# Designing a minibinder against FliW

The target is flagellar assembly factor FliW from a Hydrogenedentes bacterium.

Target sequence: MKLQTTRFGEVEIDENQILLFVKPILGFQNYQKFILLPGPKDSPLWWLQSVEDGSLAFLLLEPLQVLQGYQVPFTPQDLHELQATSPQEISIYTLLVVPEDPTKIRTNLRAPIVINTKTRLAKQMVLDRTDYPVQWFLAQPQNEQPTDRQEV

Starting binder sequence: QKQRAEKDLDPKRKASAELEKIGDGKYRVTLIIYDKDGNELKRKTATFTYTPNPNNPQNFFIFIIQDDDDVLGVFKFPRQ

A model of the two together, with the target as the first chain:
Amino acid sequence: MKLQTTRFGEVEIDENQILLFVKPILGFQNYQKFILLPGPKDSPLWWLQSVEDGSLAFLLLEPLQVLQGYQVPFTPQDLHELQATSPQEISIYTLLVVPEDPTKIRTNLRAPIVINTKTRLAKQMVLDRTDYPVQWFLAQPQNEQPTDRQEV
Amino acid sequence: QKQRAEKDLDPKRKASAELEKIGDGKYRVTLIIYDKDGNELKRKTATFTYTPNPNNPQNFFIFIIQDDDDVLGVFKFPRQ
């Protein structure tokens, strides 16, 4: 099928590429179907493009390529919702914000987007039992107010 | 203490990034987009500080090249 997008113009997509969000992205409850398009060459970036609204796309980061030790604690219910037999079937992404100031690029480590590419099921999780910040800065990972706290 | 890298963004454009340590824990980054003929199209310069976090030992800085809302490329520099 052909999709008209604001960012990419006309994109030809295979229906087998369409991801179904079984739990929506926060604030975007009316959007359930997306495709994953590559970002810049040789980068950990991806575009999550709505197939329901060509003007809606999210920039995603592969957080494991920039933060060693990032972990998503999947429960059996999480695996069931994605029809996954193990966590290894699930790809992990985080939303990325790229503001005008290049030192302020940041990603939400607390609410990853998780995708089972075999079943094409996806969701956004909220990691309430972790100390991961909503704003993790790629250029300067630090304790900004109140993002990456180090309690003493 | 300067690090510089260049890369092609697309057939019409290339970019450079320069990272300069300008003091103890202080850095300046300069990001430039050029056309295919080498003319400068866009430049951004910013300064920032870096405080090592021993619990999150990142080995590099990451900068994103964008033009308006287009994300065009990524640069990674080792921290020193």

All structures and outcomes here are computed predictions, not measurements, and real binding may differ.

## Trial 1

Q: In the starting binder, Phe48 rests on target Thr103 and Gln140, Gln66 on target Val98, and Lys76 grazes target Gln65. What does Phe48His+Gln66Phe+Lys76Gln do?

A: It ranks lower, so the start remains the incumbent, the design each trial builds on until another outranks it. No reliable pose emerges, leaving the cause open.

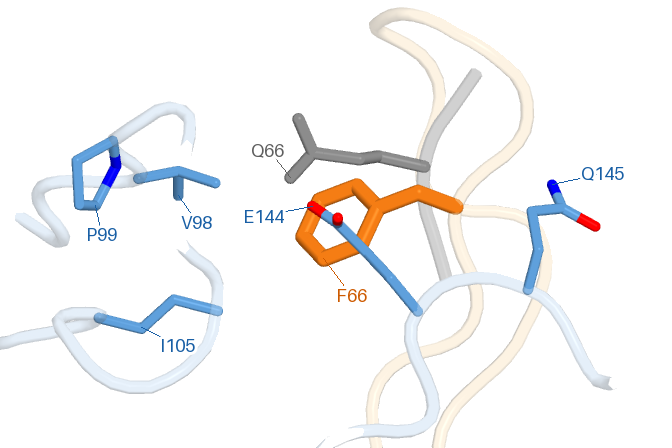
Gln66Phe, old side chain gray and new orange, with target Val98, Pro99 and Ile105 in blue. In every panel, a dashed line is a polar contact in that particular model; the discussion ignores those that don't recur across predictions.

## Trial 2

Q: Binder Ala46 sits against target Pro102, Thr49 brushes target Gln140 and Gln142, and Pro57 has no steady partner. How does Ala46Glu+Thr49Pro+Pro57Lys fare?

A: Predicted affinity is about unchanged, and the incumbent stays. Glu46 spreads across target Asp101, Pro102 and Thr103, but repulsion from Asp101 may offset the added contact.

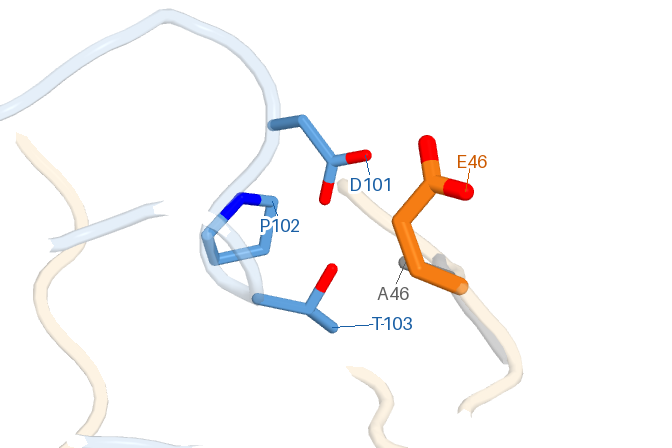
Ala46Glu beside target Asp101, Pro102 and Thr103.

## Trial 3

Q: Binder Lys44 forms a salt bridge with target Glu100 and hydrogen-bonds to its backbone. Thr49, Asn56 and Gly73 only skim the target. What follows from Lys44Arg+Thr49Leu+Asn56Val+Gly73Val?

A: Predicted affinity decreases, and the placement is uncertain. Arginine keeps the positive charge, so its shape or the accompanying replacements may be responsible.

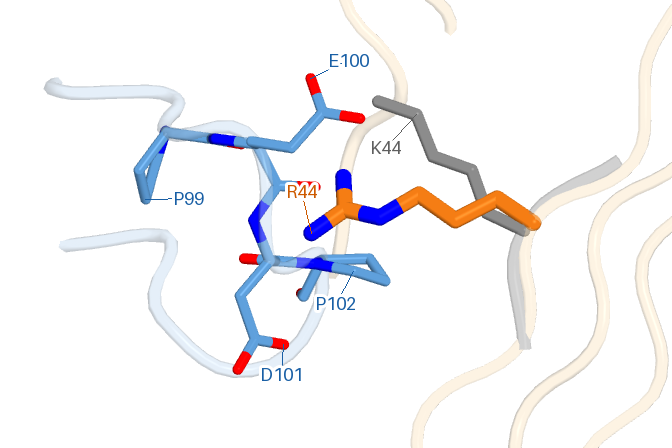
Lys44Arg, overlaid on the earlier pose, near target Glu100.

## Trial 4

Q: Binder Asn56 grazes target Leu67, Trp136 and Pro141, Phe61 grazes target Ala139, and Asp69's backbone hydrogen-bonds to target Arg7. Where does Asn56Thr+Phe61Trp+Asp69Glu rank?

A: It ranks about level and is not kept. Trp61 lies against target Ala139 and hydrogen-bonds to its backbone, while Glu69 loses the bond to target Arg7. Gains and losses may cancel.

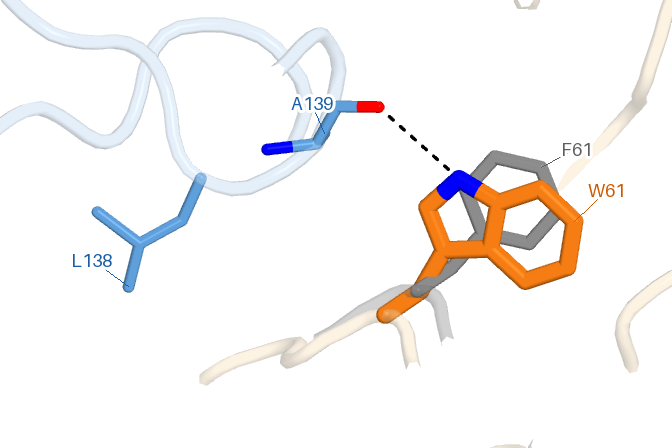
Phe61Trp with target Leu138 and Ala139.

## Trial 5

Q: Binder Gln58 lies against target Leu67, Trp136 and Pro141, and Phe63 against target Ala139. Binder Thr49 and Leu72 make glancing contacts. What about Thr49Asp+Gln58Arg+Phe63Met+Leu72Val?

A: This is expected to be a weaker binder, with no dependable pose. A long, charged arginine may fit poorly at 58, though nothing isolates it.

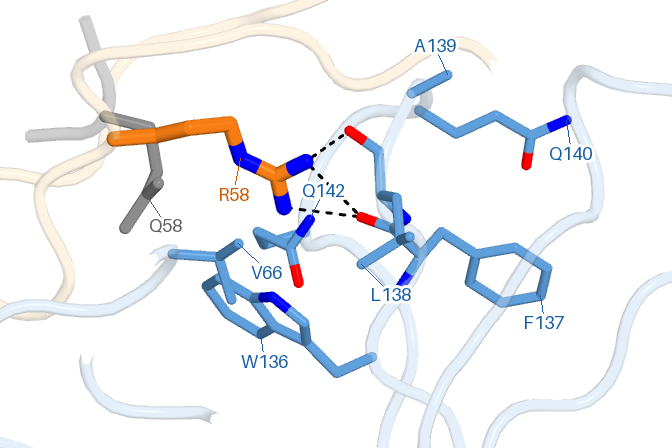
Gln58Arg among target Val66, Trp136 and Leu138.

## Trial 6

Q: Binder Val74 meets target Ser43 and Leu45, Leu72 brushes target Pro40, and Thr51 and Phe60 lack steady target contacts. How does Thr51Gly+Phe60Trp+Leu72Asn+Val74Glu compare?

A: It ranks lower and cannot be placed reliably. Polar side chains at 72 and 74 plausibly suit this largely nonpolar patch poorly, since burying them means shedding bound water.

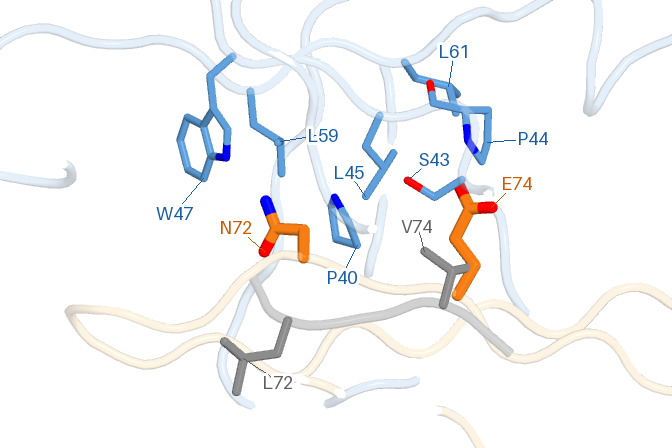
Val74Glu+Leu72Asn, overlaid on the earlier pose, near target Pro40, Ser43 and Leu45.

## Trial 7

Q: Binder Phe48 contacts target Thr103 and Gln140, while Leu72 and Lys76 skim target Pro40 and Gln65, respectively. What does Phe48Met+Leu72Lys+Lys76Glu bring?

A: Predicted affinity is lower, and the contacts are unresolved. Losing the flat aromatic ring may matter, as in trial 1, but both trials also replace binder Lys76.

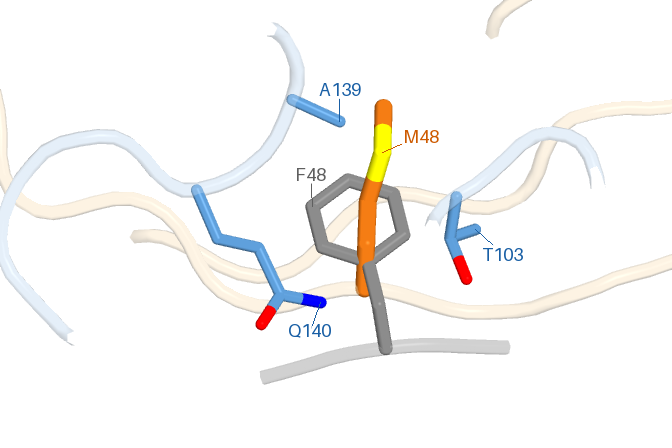
Phe48Met with target Thr103, Ala139 and Gln140.

## Trial 8

Q: Binder Ile64 touches target Val98 and Ile105, Gly73 grazes target Pro40, and Phe60 has no steady partner. What happens with Phe60Thr+Ile64Met+Gly73Ser?

A: The rank hardly moves, so the incumbent stays. Met64 additionally reaches target Leu45 and Leu96, and binder Asp69 forms a salt bridge with target Arg7. However, binder Gln66 leaves target Val98 and binder Val71 leaves target Trp47, perhaps balancing the gains.

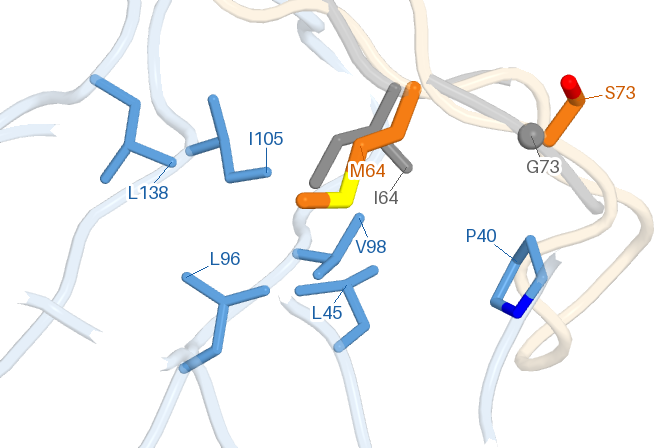
Ile64Met+Gly73Ser with target Pro40, Leu45, Leu96, Val98 and Ile105.

## Trial 9

Q: Binder Val71 rests on target Pro40, Trp47 and Leu59. Binder Asp70 grazes target Arg7, and Val29 and Thr49 also touch the target only lightly. How does Val29Ile+Thr49Pro+Asp70Phe+Val71Pro fare?

A: Predicted affinity increases greatly, and all four replacements enter the incumbent. Phe70 settles against target Phe8 and Trp47, and Pro71 against target Leu45, Trp47 and Leu59. Binder Pro57 gains a backbone hydrogen bond with target Gln68. Exchanging a carboxylate for a ring beside two aromatic residues is a likely contributor, although no variant isolates it.

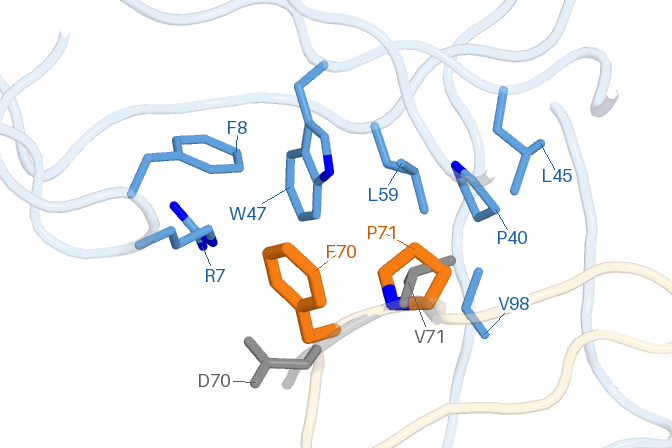
Val71Pro+Asp70Phe with target Phe8, Leu45, Trp47 and Leu59.

## Trial 10

Q: In a binder loop, Pro57 now contacts target Leu67, Trp136 and Gln68, Asn59 brushes that same Gln68, and Asn55 has no steady partner. What does Asn55Lys+Pro57Lys+Asn59Lys do?

A: It ranks far lower. Lys57 and Lys59 both lie against target Gln68, but binder Gln58 loses a hydrogen bond to target Trp136, and binder Phe48 leaves target Gln140. Three closely spaced positive charges may distort the loop.

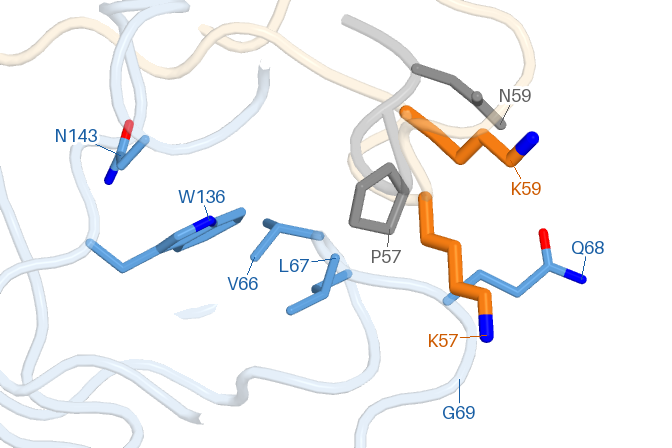
Pro57Lys+Asn59Lys near target Leu67, Gln68 and Trp136.

## Trial 11

Q: Binder Phe48 meets target Thr103 and Gln140, Pro57 meets target Leu67, Gln68 and Trp136, and Phe63 meets target Ala139. What follows from Phe48Val+Pro57Lys+Phe63Trp?

A: A much weaker binder is expected, with no trustworthy pose. Shrinking one aromatic side chain and enlarging another could spoil the fit along the target loop carrying Ala139 and Gln140.

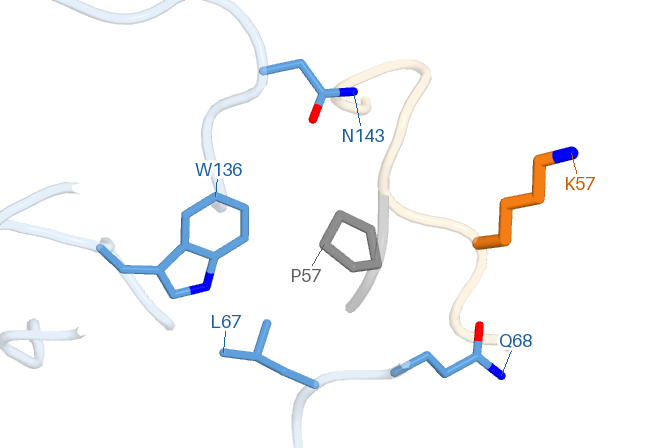
Pro57Lys, overlaid on the earlier pose, near target Leu67, Gln68 and Trp136.

## Trial 12

Q: Binder Leu31, Phe60 and Gln66 lean on target Pro102, Val66 and Val98, respectively. Where does Leu31Ile+Phe60Asp+Gln66Glu rank?

A: Far lower, and the complex is uncertain. Two carboxylates replace side chains that faced nonpolar partners, so the cost of burying charge is a plausible cause.

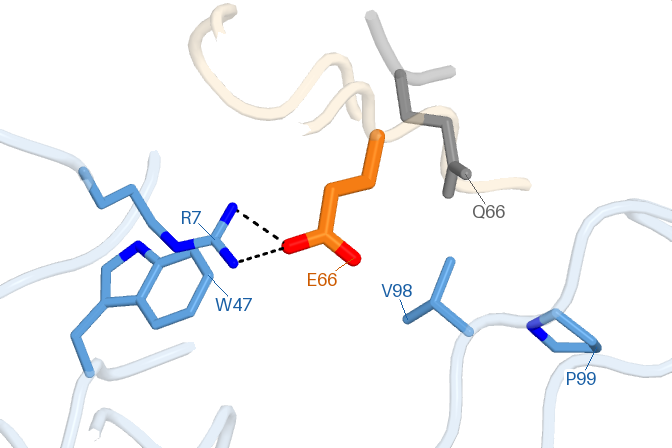
Gln66Glu with target Arg7, Trp47 and Val98.

## Trial 13

Q: Binder Ile29 skims target Pro102 and Thr103, and Pro57 contacts target Leu67, Gln68 and Trp136. Binder Phe60 and Phe63 meet target Val66 and Ala139, respectively. What about Ile29Lys+Pro57Lys+Phe60Leu+Phe63Leu?

A: Predicted affinity decreases sharply, without a reliable pose to explain it. Removing two rings and putting a charge at a nonpolar strand position might disturb either the interface or the binder's fold.

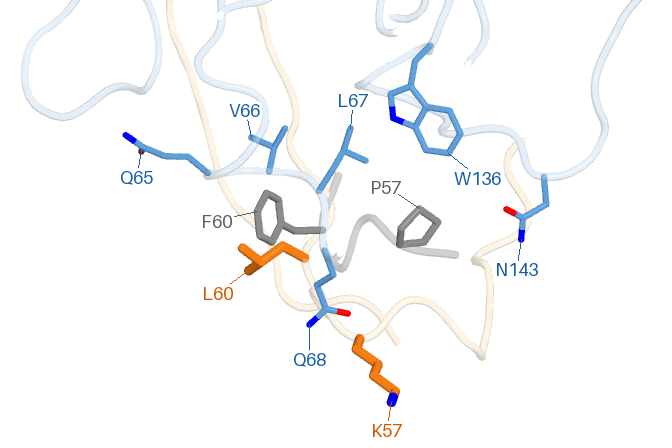
Pro57Lys+Phe60Leu, overlaid on the earlier pose, near target Val66, Leu67 and Gln68.

## Trial 14

Q: Binder Pro57 touches target Leu67, Gln68 and Trp136, while Asn59 and Asp69 graze target Gln68 and Trp47, respectively. How does Pro57Lys+Asn59Lys+Asp69Gly compare?

A: It ranks higher and becomes the incumbent. Lys57 keeps the backbone bond with target Gln68, Lys59 lies against that glutamine, and Gly69 skims target Trp47, Leu59 and Val98. Trial 10 shared both lysines, so the difference lies in adding Gly69, keeping Asn55, or both. Removing a charge beside the hydrophobic patch may help.

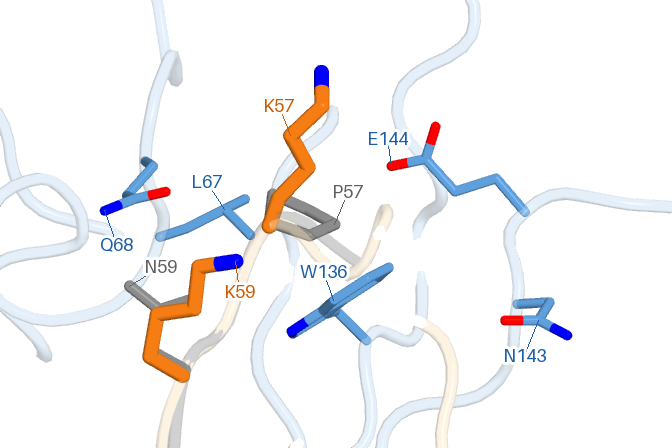
Pro57Lys+Asn59Lys beside target Leu67, Gln68 and Trp136.

## Trial 15

Q: Binder Lys44 pairs with target Glu100, and Pro71 covers target Pro40, Leu45, Trp47 and Leu59. Binder Gly73 brushes target Pro40, and Val74 meets target Ser43 and Leu45. What does Lys44Met+Pro71Asn+Gly73Leu+Val74Pro bring?

A: Predicted affinity is much lower, and the placement is unresolved. Several causes are possible: methionine cannot form the salt bridge, asparagine brings polarity to a hydrophobic patch, and proline at 74 may disrupt the strand.

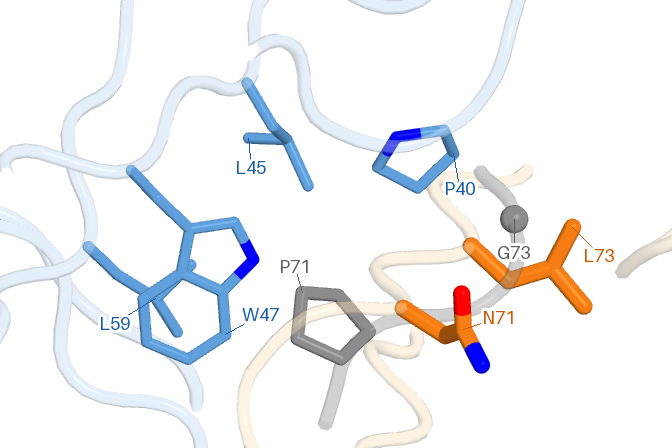
Pro71Asn+Gly73Leu, overlaid on the earlier pose, near target Pro40, Leu45, Trp47 and Leu59.

## Trial 16

Q: Binder Gly69 lightly touches target Trp47, Leu59 and Val98, whereas Lys2, Lys12 and Leu41 have no steady target contact. What happens with Lys2Ile+Lys12Asp+Leu41Ile+Gly69Asp?

A: The variant ranks far lower. Asp69 only grazes target Arg7, binder Gln58 loses its hydrogen bond to target Trp136, and binder Lys59 leaves target Gln68. Alongside trials 10 and 14, this suggests that glycine matters at 69, although the other replacements could act through the fold.

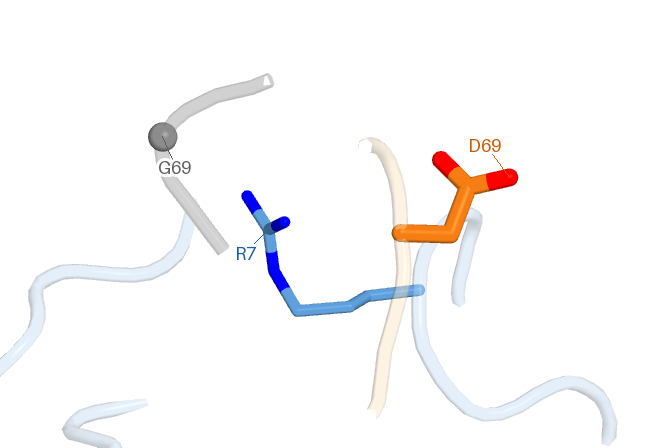
Gly69Asp near target Arg7, with the old binder overlaid on the new pose.

## Trial 17

Q: Binder Asn53 rests on target Asn143 and Phe63 on target Ala139, while Thr51 lacks a steady partner. How does Thr51Ala+Asn53Asp+Phe63Val fare?

A: It is expected to be a far weaker binder. Neither Asp53 nor Val63 keeps a steady target contact. Valine is probably too short to fill the ring's place, and binder Phe48's new contacts with target Ala139 and Pro141 apparently do not compensate.

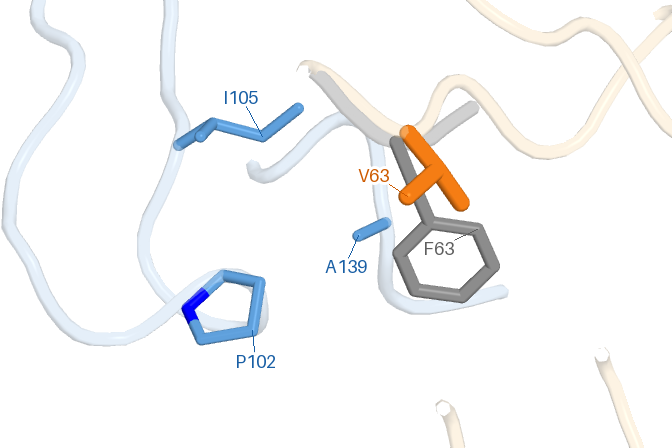
Phe63Val with target Pro102, Ile105 and Ala139.

## Trial 18

Q: Binder Ala46 sits against target Pro102, while Ala17 and Asn55 make no steady target contact. What does Ala17Gly+Ala46Glu+Asn55Lys do?

A: Predicted affinity decreases. Glu46 again approaches negatively charged target Asp101, and binder Lys57 loses its backbone bond with target Gln68. Because trial 2 tolerated Ala46Glu, repulsion alone is an incomplete explanation. A flexible glycine in a strand, or a third lysine in the loop, may contribute.

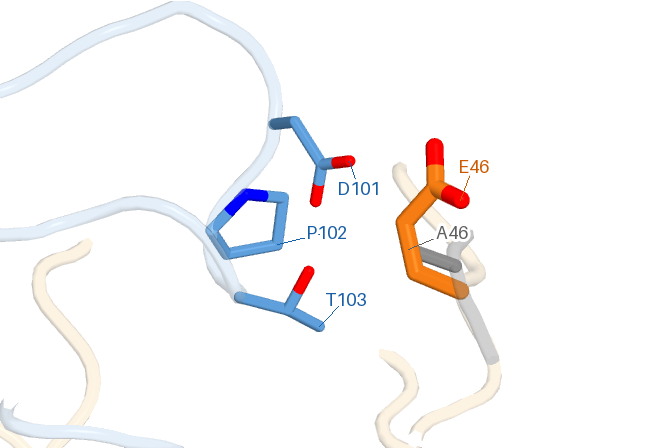
Ala46Glu near target Asp101, Pro102 and Thr103.

## The final design and what FliW wants

The best design comes from trial 14. It carries Val29Ile+Thr49Pro+Pro57Lys+Asn59Lys+Asp69Gly+Asp70Phe+Val71Pro, ranks far higher than the start, and has a confidently predicted interface.

Final sequence: QKQRAEKDLDPKRKASAELEKIGDGKYRITLIIYDKDGNELKRKTATFPYTPNPNNKQKFFIFIIQDDGFPLGVFKFPRQ

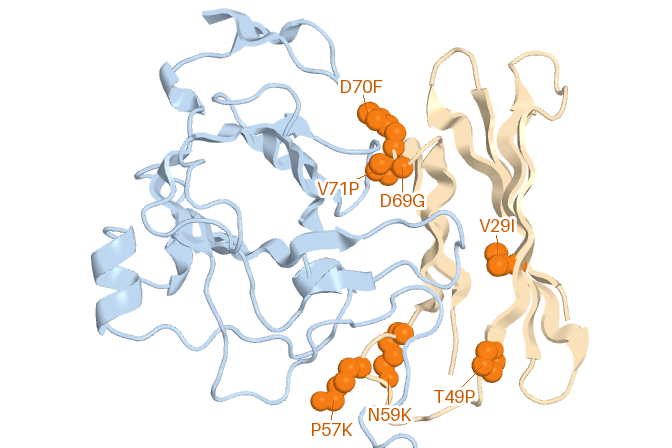
The final complex, with the target pale blue, the binder pale orange and side chains differing from the start as orange spheres.

Because replacements always came in groups, preferences at single positions are inferences. The predictions favor nonpolar cover for the patch around target Trp47: an aromatic ring at binder 70, compact side chains such as Pro71 and Val74, and glycine at 69. Binder 64 suits isoleucine or methionine against target Val98 and Ile105, with neutral Gln66 alongside.

They also favor keeping binder Ile62, whose backbone pairs with target Leu138 and Ala139, and the rings of binder Phe48 and Phe63. In the binder's loop, Gln58 hydrogen-bonds to target Trp136 and Leu138, while the backbone at 57, whether proline or lysine, bonds to target Gln68. Nonpolar binder Leu31 and Ala46 meet target Pro102, and positive Lys44 complements target Glu100.

The predictions argue against smaller side chains at binder 48 and 63, acids at 60, 66 and 74, and lysines at 55, 57 and 59 together.